# A minibinder at the strand and helices of a RapZ domain

A cysteine, the only one in the target's chain, lies on a strand running through the binding site, with two leucines next in line and helices and loops on the flanks. The target is a RapZ C-terminal domain-containing protein from Actinomycetes, and the binder is a 93-residue minibinder. All structures here are computed, and every effect on binding is a prediction rather than a measurement.

Target sequence: MNYSDSEFPWVHIETFGFEHGVPETVIGCLLVDLRGADLDDPAATAELDGRNGKDSDVVQHVMASRMAFTRIEQIVGQAKALLDFNARKNFTLRVLIGDETGRTRAVVVGDAVAEILTARGIPTEVEHHHLGIDTPK

Starting design: MRIKVMPFGVVFQLKGHPFVIEGNRKMSEEQIEELYQKLIEAGGNADELYRIALDFMRELEEFEIDWEEYLEDYEEFKEDFEEFLEEDYEDFQ

Modelled complex:
């Protein structure tokens, strides 16, 4: 089976929380670290604390961050550049996007990147690994 | 194992699989060389390479991204990356 005839996406975006451990991987990927000063953390806002990246108020908060569009464009550009390599090898490009918890910033950015790639005609799927997972004890 | 450190991230290839770790700011030539030496010293454990690269890039303080310069650097990396992939397939036969 190969991706030129495939039901599989060309890009599979996976979001995760670094607090749950960095994923161990045996296949090639693009790993993006969103921790730090790039994006405003919704958990620092009392009204948004405890909500996740599927909540429209959380989406609006993250997307209003100074670096949000820049980081999204950077990820899209890197993913697009790597697709030439992975398409020739019949591999889905894995894009791993992490923030501290995997519930907010990574979810919002991952969905935005997927929307852009899909709008450009690139088959893309998104999986949010820790969207409903509380911070480990 | 093959490693290429770019101004905005690092690519390494382990067991025929490329790994790209994107940073959030541009590294200087000195920072690129320093990260390269740390990765070479660590050897072929993917989890170790991830952690070294992520920790290094997290300590960088620059917030601005020059997209034009970034894309030029990435085009060069793309060419080198294709060459690395071709070498791995020859080894597999």
């Amino acid at each position: 089976m190969n991706y030129s005839d495939s039901e599989f996406p060309w890009v599979h975006i996976e979001t995760f929380g670094f607090e749950h451990g960095v994923p161990e991987t045996v296949i090639g990927c693009l790993l993006v670290d969103l921790r730090g000063a790039d994006l405003d953390d919704p958990a620092a806002t009392a009204e948004l604390d405890g909500r996740n990246g599927k909540d429209s108020d959380v989406v609006q908060h993250v997307m209003a961050s100074r670096m949000a569009f820049t980081r999204i464009e950077q990820i899209v550009g890197q993913a697009k550049a790597l697709l030439d390599f992975n398409a020739r090898k019949n591999f889905t490009l894995r894009v791993l996007i992490g923030d501290e918890t995997g519930r907010t910033r990574a979810v919002v950015v991952g969905d935005a990147v997927a929307e852009i790639l899909t709008a450009r005609g690139i088959p893309t799927e998104v999986e949010h690994h820790h969207l409903g997972i509380d911070t480990p004890k | 194992m093959r490693i290429k450190v770019m101004p905005f991230g690092v690519v390494f290839q382990l067991k025929g699989h490329p790994f790209v770790i994107e940073g959030n700011r541009k590294m200087s030539e000195e920072q690129i060389e320093e990260l390269y030496q740390k990765l070479i010293e660590a050897g072929g454990n993917a989890d170790e390479l991830y952690r070294i690269a992520l920790d290094f890039m997290r300590e960088l303080e620059e917030f601005e991204i020059d997209w034009e310069e970034y894309l030029e650097d990435y085009e060069e990396f793309k060419e080198d990356f294709e060459e690395f992939l071709e070498e791995d397939y020859e080894d597999f036969q």

At the start, the binder's third strand pairs with that target strand: P18, V20 and E22 make backbone hydrogen bonds along target C29 and L31. On the binder's second helix, Y50 and L54 cover target L31, while F81 and L85 on its third helix meet target L82 and F85. Target residues are always labelled as such, and all others belong to the binder. Each variant is built on and compared with the current lead, initially the starting design.

## The paired strand and the end of the third helix

V20L/E22L/Y89F is predicted to weaken binding. In the current lead, V20 rests against target L30 and L82, E22 forms a salt bridge with target R71 and a hydrogen bond with target Q78, and Y89 has no stable partner. The variant cannot be placed reliably on the target, so its contacts are unknown. Losing the polar links of E22 may contribute, but the three changes cannot be separated here.

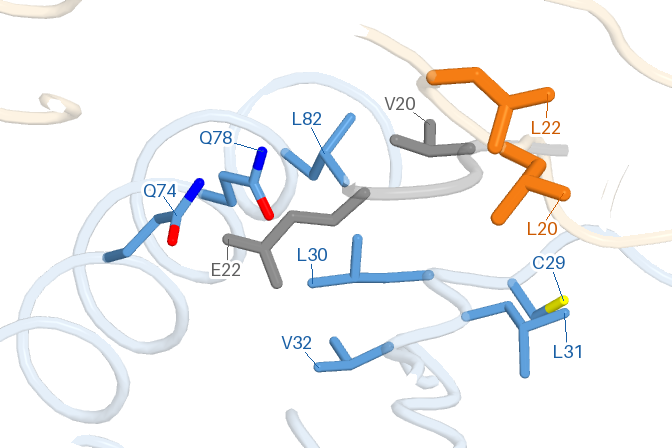
V20L and E22L are laid onto the earlier design's pose near target C29, L30, L31, Q78 and L82, with old side chains gray, new ones orange and target residues blue. These views use one predicted model apiece and draw its polar contacts as dashes; only those that persist from model to model count as bonds in the text.

E86K, a charge reversal on the third helix, is predicted to be neutral. Neither glutamate nor lysine engages the target consistently from here, which probably explains the indifference. The change is not kept.

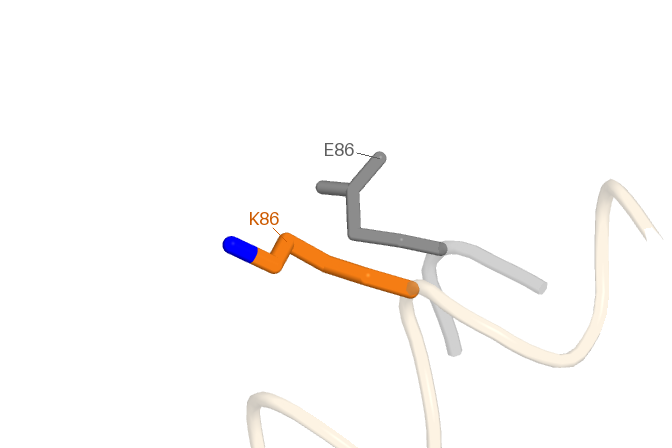
E86K is shown with the old binder laid onto the new pose and no target residue close enough to draw.

P18E/E86R is predicted to be deleterious and is set aside. P18 normally shares a backbone hydrogen bond with target C29, but this variant's position on the target is too uncertain to assign contacts. Since position 86 tolerates lysine, suspicion falls on P18E, though it is not tested alone. Proline restricts the backbone and may hold this part of the strand in a shape suited to pairing.

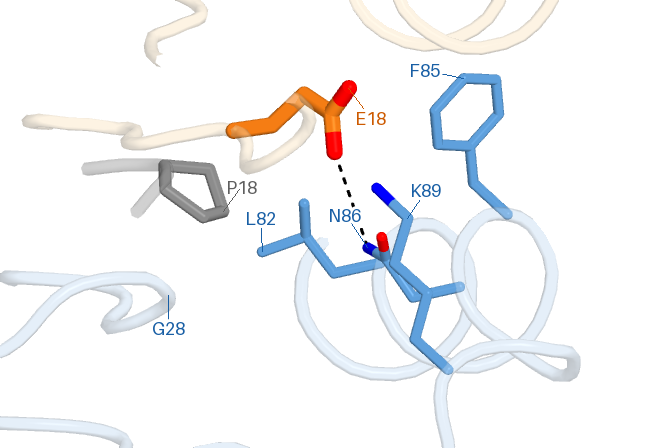
P18E is shown with target G28, L82, F85, N86 and K89.

Y89E is predicted to strengthen binding, and this variant becomes the current lead. Where the tyrosine has no lasting contact, the glutamate lies against target F85, presumably through the nonpolar stem of its side chain. Elsewhere, Y50 gains a hydrogen bond to the backbone of target P23, and D47 is no longer near the like charge of target E24. The benefit may therefore reflect a shift in the binder's overall seating as much as glutamate itself.

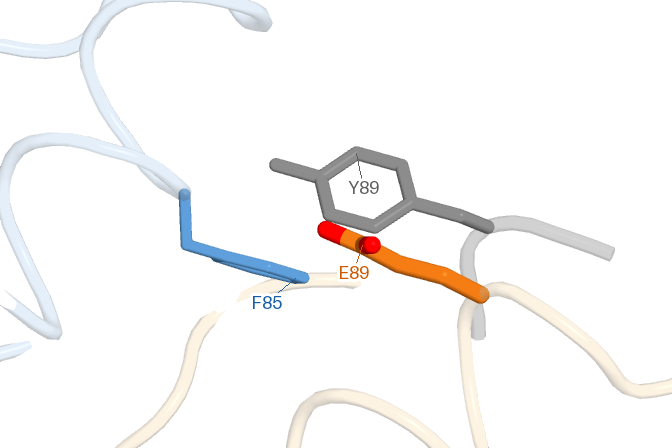
Y89E is shown beside target F85, with the old binder laid onto the new pose.

## The second helix and the loop before the target strand

Y50M is predicted to be harmless, with no gain, and is not kept. The tyrosine touches target V22, T25, C29 and L31 as well as bonding to target P23, whereas methionine retains only target T25. Meanwhile, H17 gains a hydrogen bond to the backbone of target G28, and D47 moves against target E24. Despite its broad reach, the aromatic ring appears dispensable.

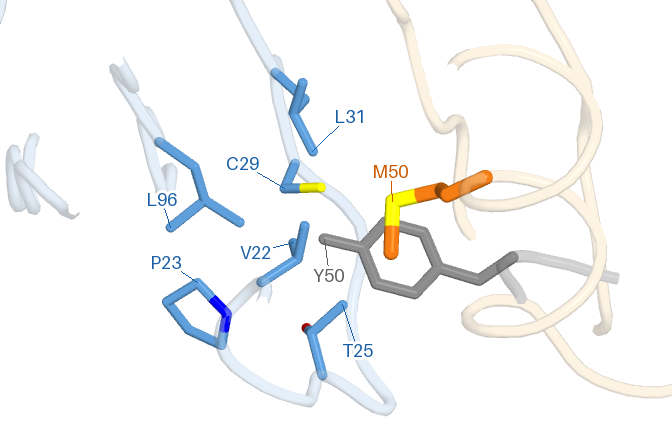
Y50M is shown among target V22, P23, T25, C29 and L31.

The pair Y50I/K78Q is predicted to be beneficial, and both changes are carried forward. Isoleucine gives up most of the tyrosine's contacts and only grazes target T25 and L31. On the third helix, K78 has no regular partner, while the new binder Q78 rests against target Q78. D47 also bonds to the backbone of target T25, although it again approaches target E24, and L54 trades target V22 for target F18. A neutral amide may suit the target helix better than lysine does, but neither change can be credited alone.

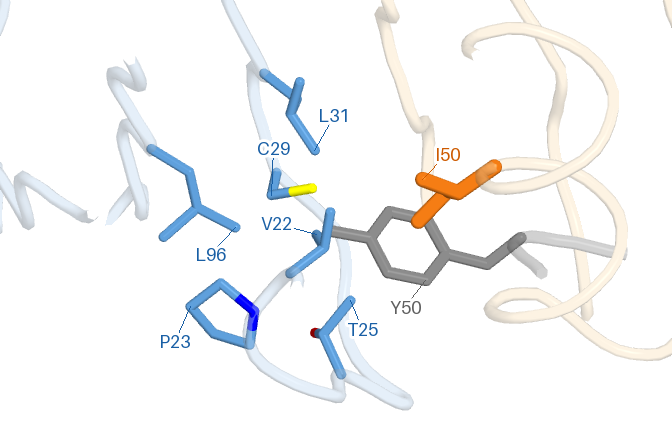
Y50I is shown with target V22, P23, T25, C29 and L31.

G16K/D47Q/Y70F is predicted to be harmful, so the current lead stands. In a binder loop, G16 makes a backbone hydrogen bond to target K89; lysine replaces this with simple contact and brings two positive groups together. Q47 removes the like-charge pairing with target E24 but loses the bond to target T25. Position 70 touches target M67 with either ring. The lost hydrogen bonds may explain the result, as may the shift of F19 from target I27 and G28 toward target C29 and L31.

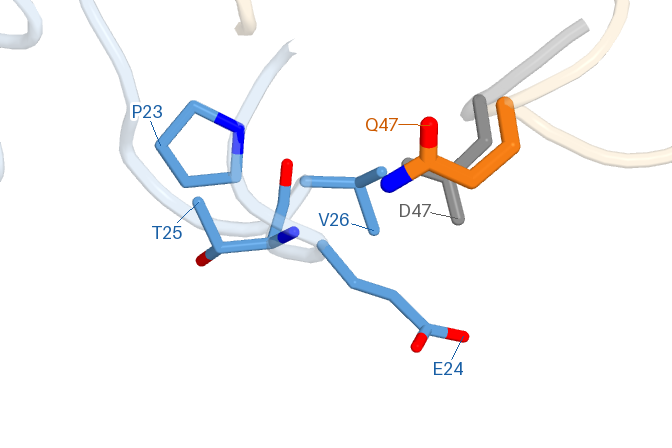
D47Q is shown next to target P23, E24, T25 and V26.

## Side chains along the paired strand

V20L/E22L, now without Y89F, is predicted to be neutral and is not adopted. Backbone pairing with target C29 and L31 survives, and both leucines lie against target L30 and Q78. Position 22 loses its salt bridge to target R71 and its hydrogen bonds to target Q78 and D33, while N24 gains contact with target G36 and A37. Added packing may offset the polar losses. The background also differs from the earlier triple variant, so that result cannot simply be assigned to Y89F.

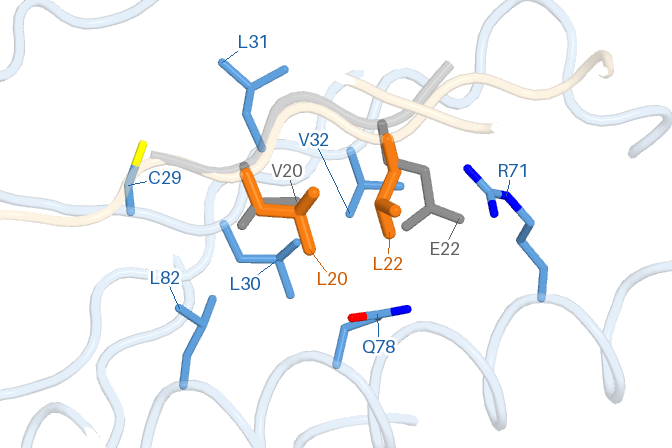
V20L and E22L are shown with target C29, L30, L31, R71, Q78 and L82.

For F19M/Y70N/E89K, the prediction is weaker binding, and none of the changes is kept. Methionine touches target C29 instead of target I27 and G28, and neighbouring P18 loses its backbone bond to target C29. The shorter N70 no longer reaches target M67. K89 still meets target F85 but cannot keep the salt bridge that E89 makes with target R88 in the current lead. Any of these losses could contribute.

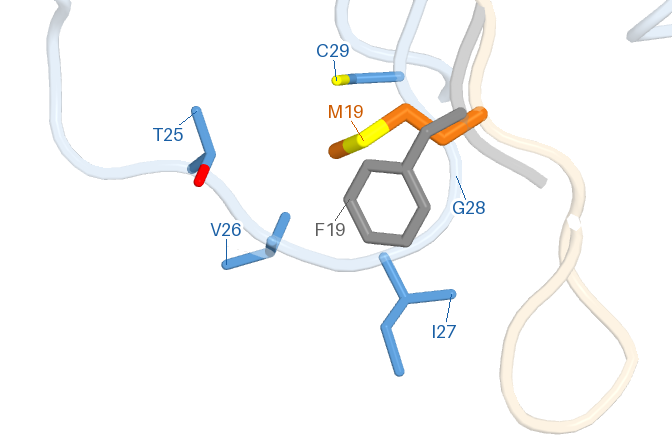
F19M is shown along target T25, V26, I27, G28 and C29.

H17M is predicted to leave binding about the same, and histidine stays. Both side chains contact target F91, with methionine touching target G28 in place of target I27. Elsewhere, Y70 gains a hydrogen bond to target R71. Position 17 seems to supply packing that does not depend on the histidine ring.

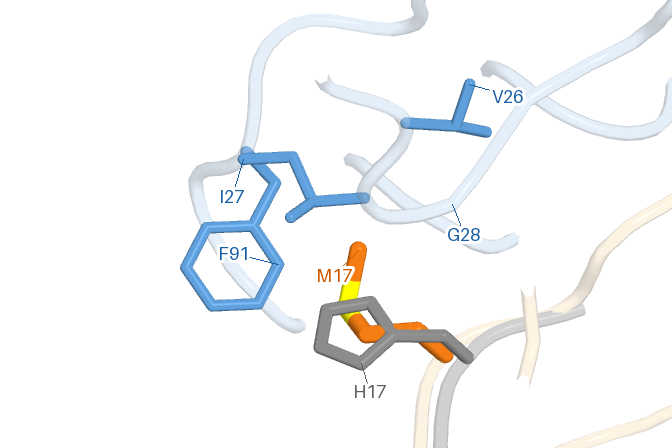
H17M is shown near target V26, I27, G28 and F91.

E22Q/W67F is predicted to be neutral, leaving the current lead in place. Glutamine preserves the backbone pairing and the bond to target Q78, touches target V32, and replaces the salt bridge to target R71 with a hydrogen bond. A negative charge at position 22 thus appears optional. On the third helix, F67 keeps the tryptophan's contacts with target R66 and M67 but not target D38, and Y74 loses a hydrogen bond to target Q78.

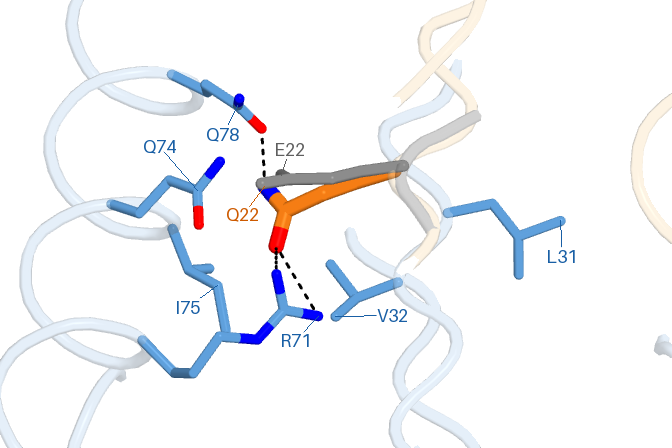
E22Q is shown with target L31, V32, R71, Q74 and Q78.

## The binder's helices on either side of the strand

On its own, W67F is predicted to be harmless, though it offers no advantage and is not adopted here. Again the smaller ring covers target R66 and M67 and releases target D38, while R58 loses a salt bridge to target E100. Phenylalanine apparently provides enough aromatic surface for this patch.

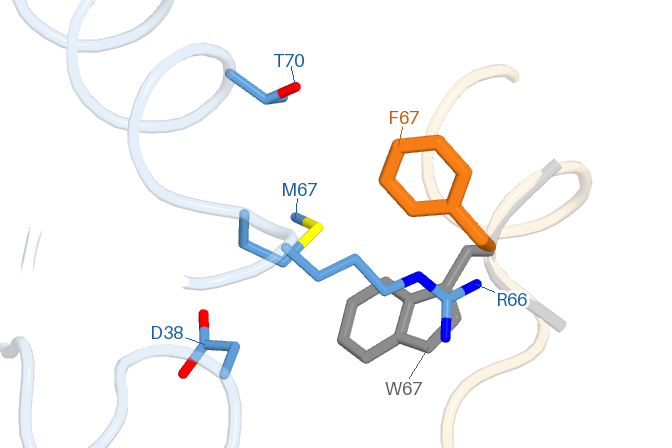
W67F is shown beside target D38, R66, M67 and T70.

Q78S is predicted to be neutral, and the current lead keeps its glutamine. Binder Q78 leans on target Q78, whereas the short serine makes no persistent contact. In this background, that packing seems to add little.

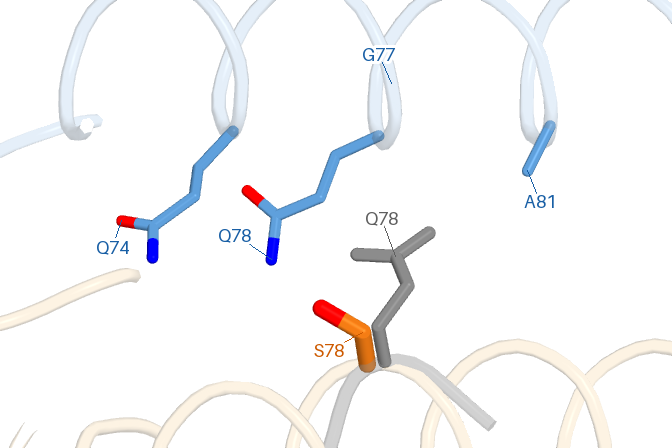
The binder change Q78S is shown opposite target Q74, G77, Q78 and A81.

A46P, in the second helix, is also predicted to be neutral and is not carried forward. Alanine and proline both just brush target T25. Proline often disrupts helices, and these slight contacts do not explain why it is tolerated here.

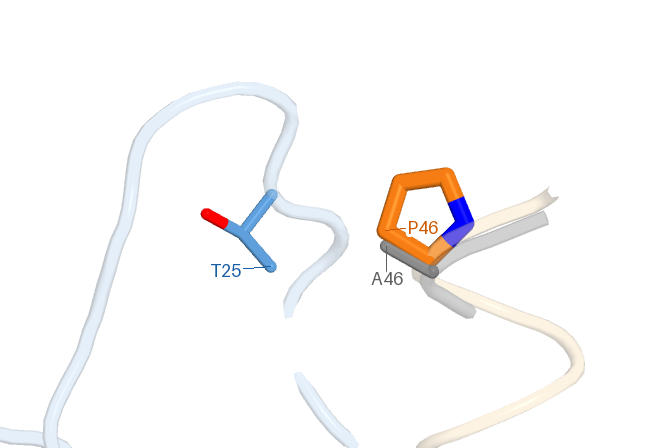
A46P is shown next to target T25.

W67F/F77Y/E89Y is predicted to strengthen binding greatly, and the variant becomes the current lead. F77 scarcely reaches target Q78, but tyrosine, with its added hydroxyl, forms a hydrogen bond to it. Y89 gives up the salt bridge to target R88 and, unlike in the starting design, lies against target F85. F67 again covers target R66 and M67.

The interface adjusts elsewhere too. F19 gains target C29 and N24 gains target G36 and A37, while P18 leaves target L82 and the bonds from E22 to target D33 and from D47 to target T25 disappear. Because W67F alone is predicted to be neutral, the new hydrogen bond and the aromatic contact are the likelier sources of the gain, but their shares are unknown.

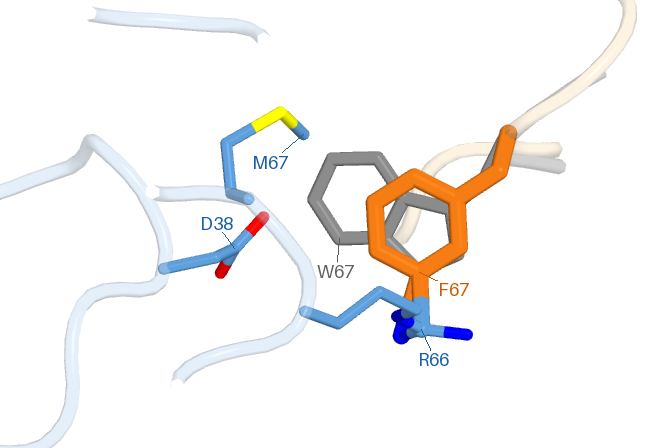
W67F is shown with target D38, R66 and M67.

Q78G is predicted to be strongly deleterious and is rejected. In the current lead, binder Q78 hydrogen-bonds to target Q78 and the backbone of target G77. Glycine loses both bonds and only skims target Q74. The salt bridge from E22 to target R71 and the bond from R25 to target G36 also vanish. Since serine is tolerated in the earlier background, either the glutamine matters more now that it makes hydrogen bonds, or flexible glycine destabilizes the third helix, or both.

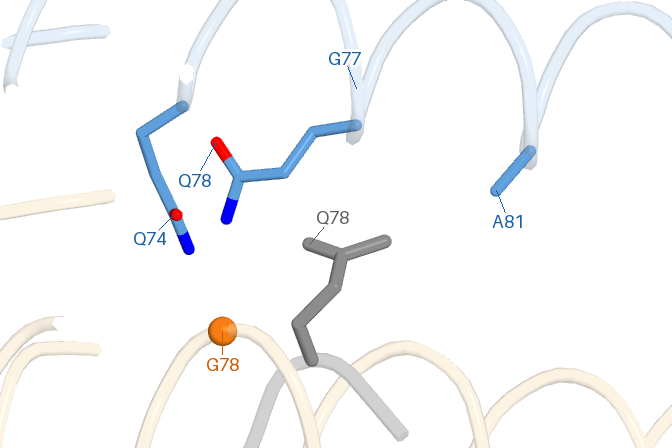
The binder change Q78G is shown facing target Q74, G77, Q78 and A81.

## The whole interface

The best design overall is the one produced by W67F/F77Y/E89Y, and it is predicted to bind far better than the start. Position 89 has returned to tyrosine, so the net changes are Y50I/W67F/F77Y/K78Q. Its interface is modelled with confidence.

Final design: MRIKVMPFGVVFQLKGHPFVIEGNRKMSEEQIEELYQKLIEAGGNADELIRIALDFMRELEEFEIDFEEYLEDYEEYQEDFEEFLEEDYEDFQ

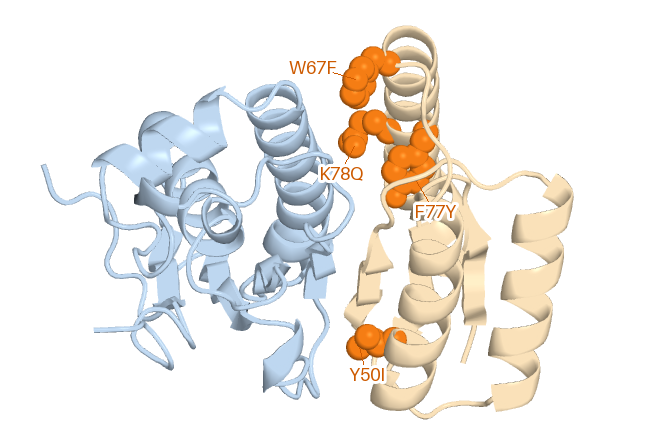
The final complex shows the target in pale blue and the binder in pale orange, with side chains that differ from the start as orange spheres.

The predictions favor a binder strand that pairs with target C29 and L31, with proline at 18, phenylalanine at 19 against the adjoining target loop, and an aliphatic side chain at 20 over target L30. Position 22 accepts glutamate, glutamine or leucine in variants that keep this pairing. On the second helix, L54 covers target F18 and L31, while position 50 can be nonpolar without being aromatic.

Along the third helix, the predictions favor hydrogen-bonding side chains around target Q78, namely tyrosine at 77 and glutamine at 78. Nonpolar contacts flank this polar centre: aromatic rings at 67 and 70 meet target M67, F81 and L85 cover target A81 and L82, and Y89 meets target F85. Positions 54, 81 and 85 are never varied, so their roles rest on modelled contacts alone. Positions 17, 46 and 86 each tolerate the single change tried.

The clearest thing to avoid is glycine at 78. With less certainty, because the changes come in groups, the predictions also disfavor replacing P18 or F19, losing the ring at 70, and placing lysine at 16 or 89 near the positive charges of target K89 and R88.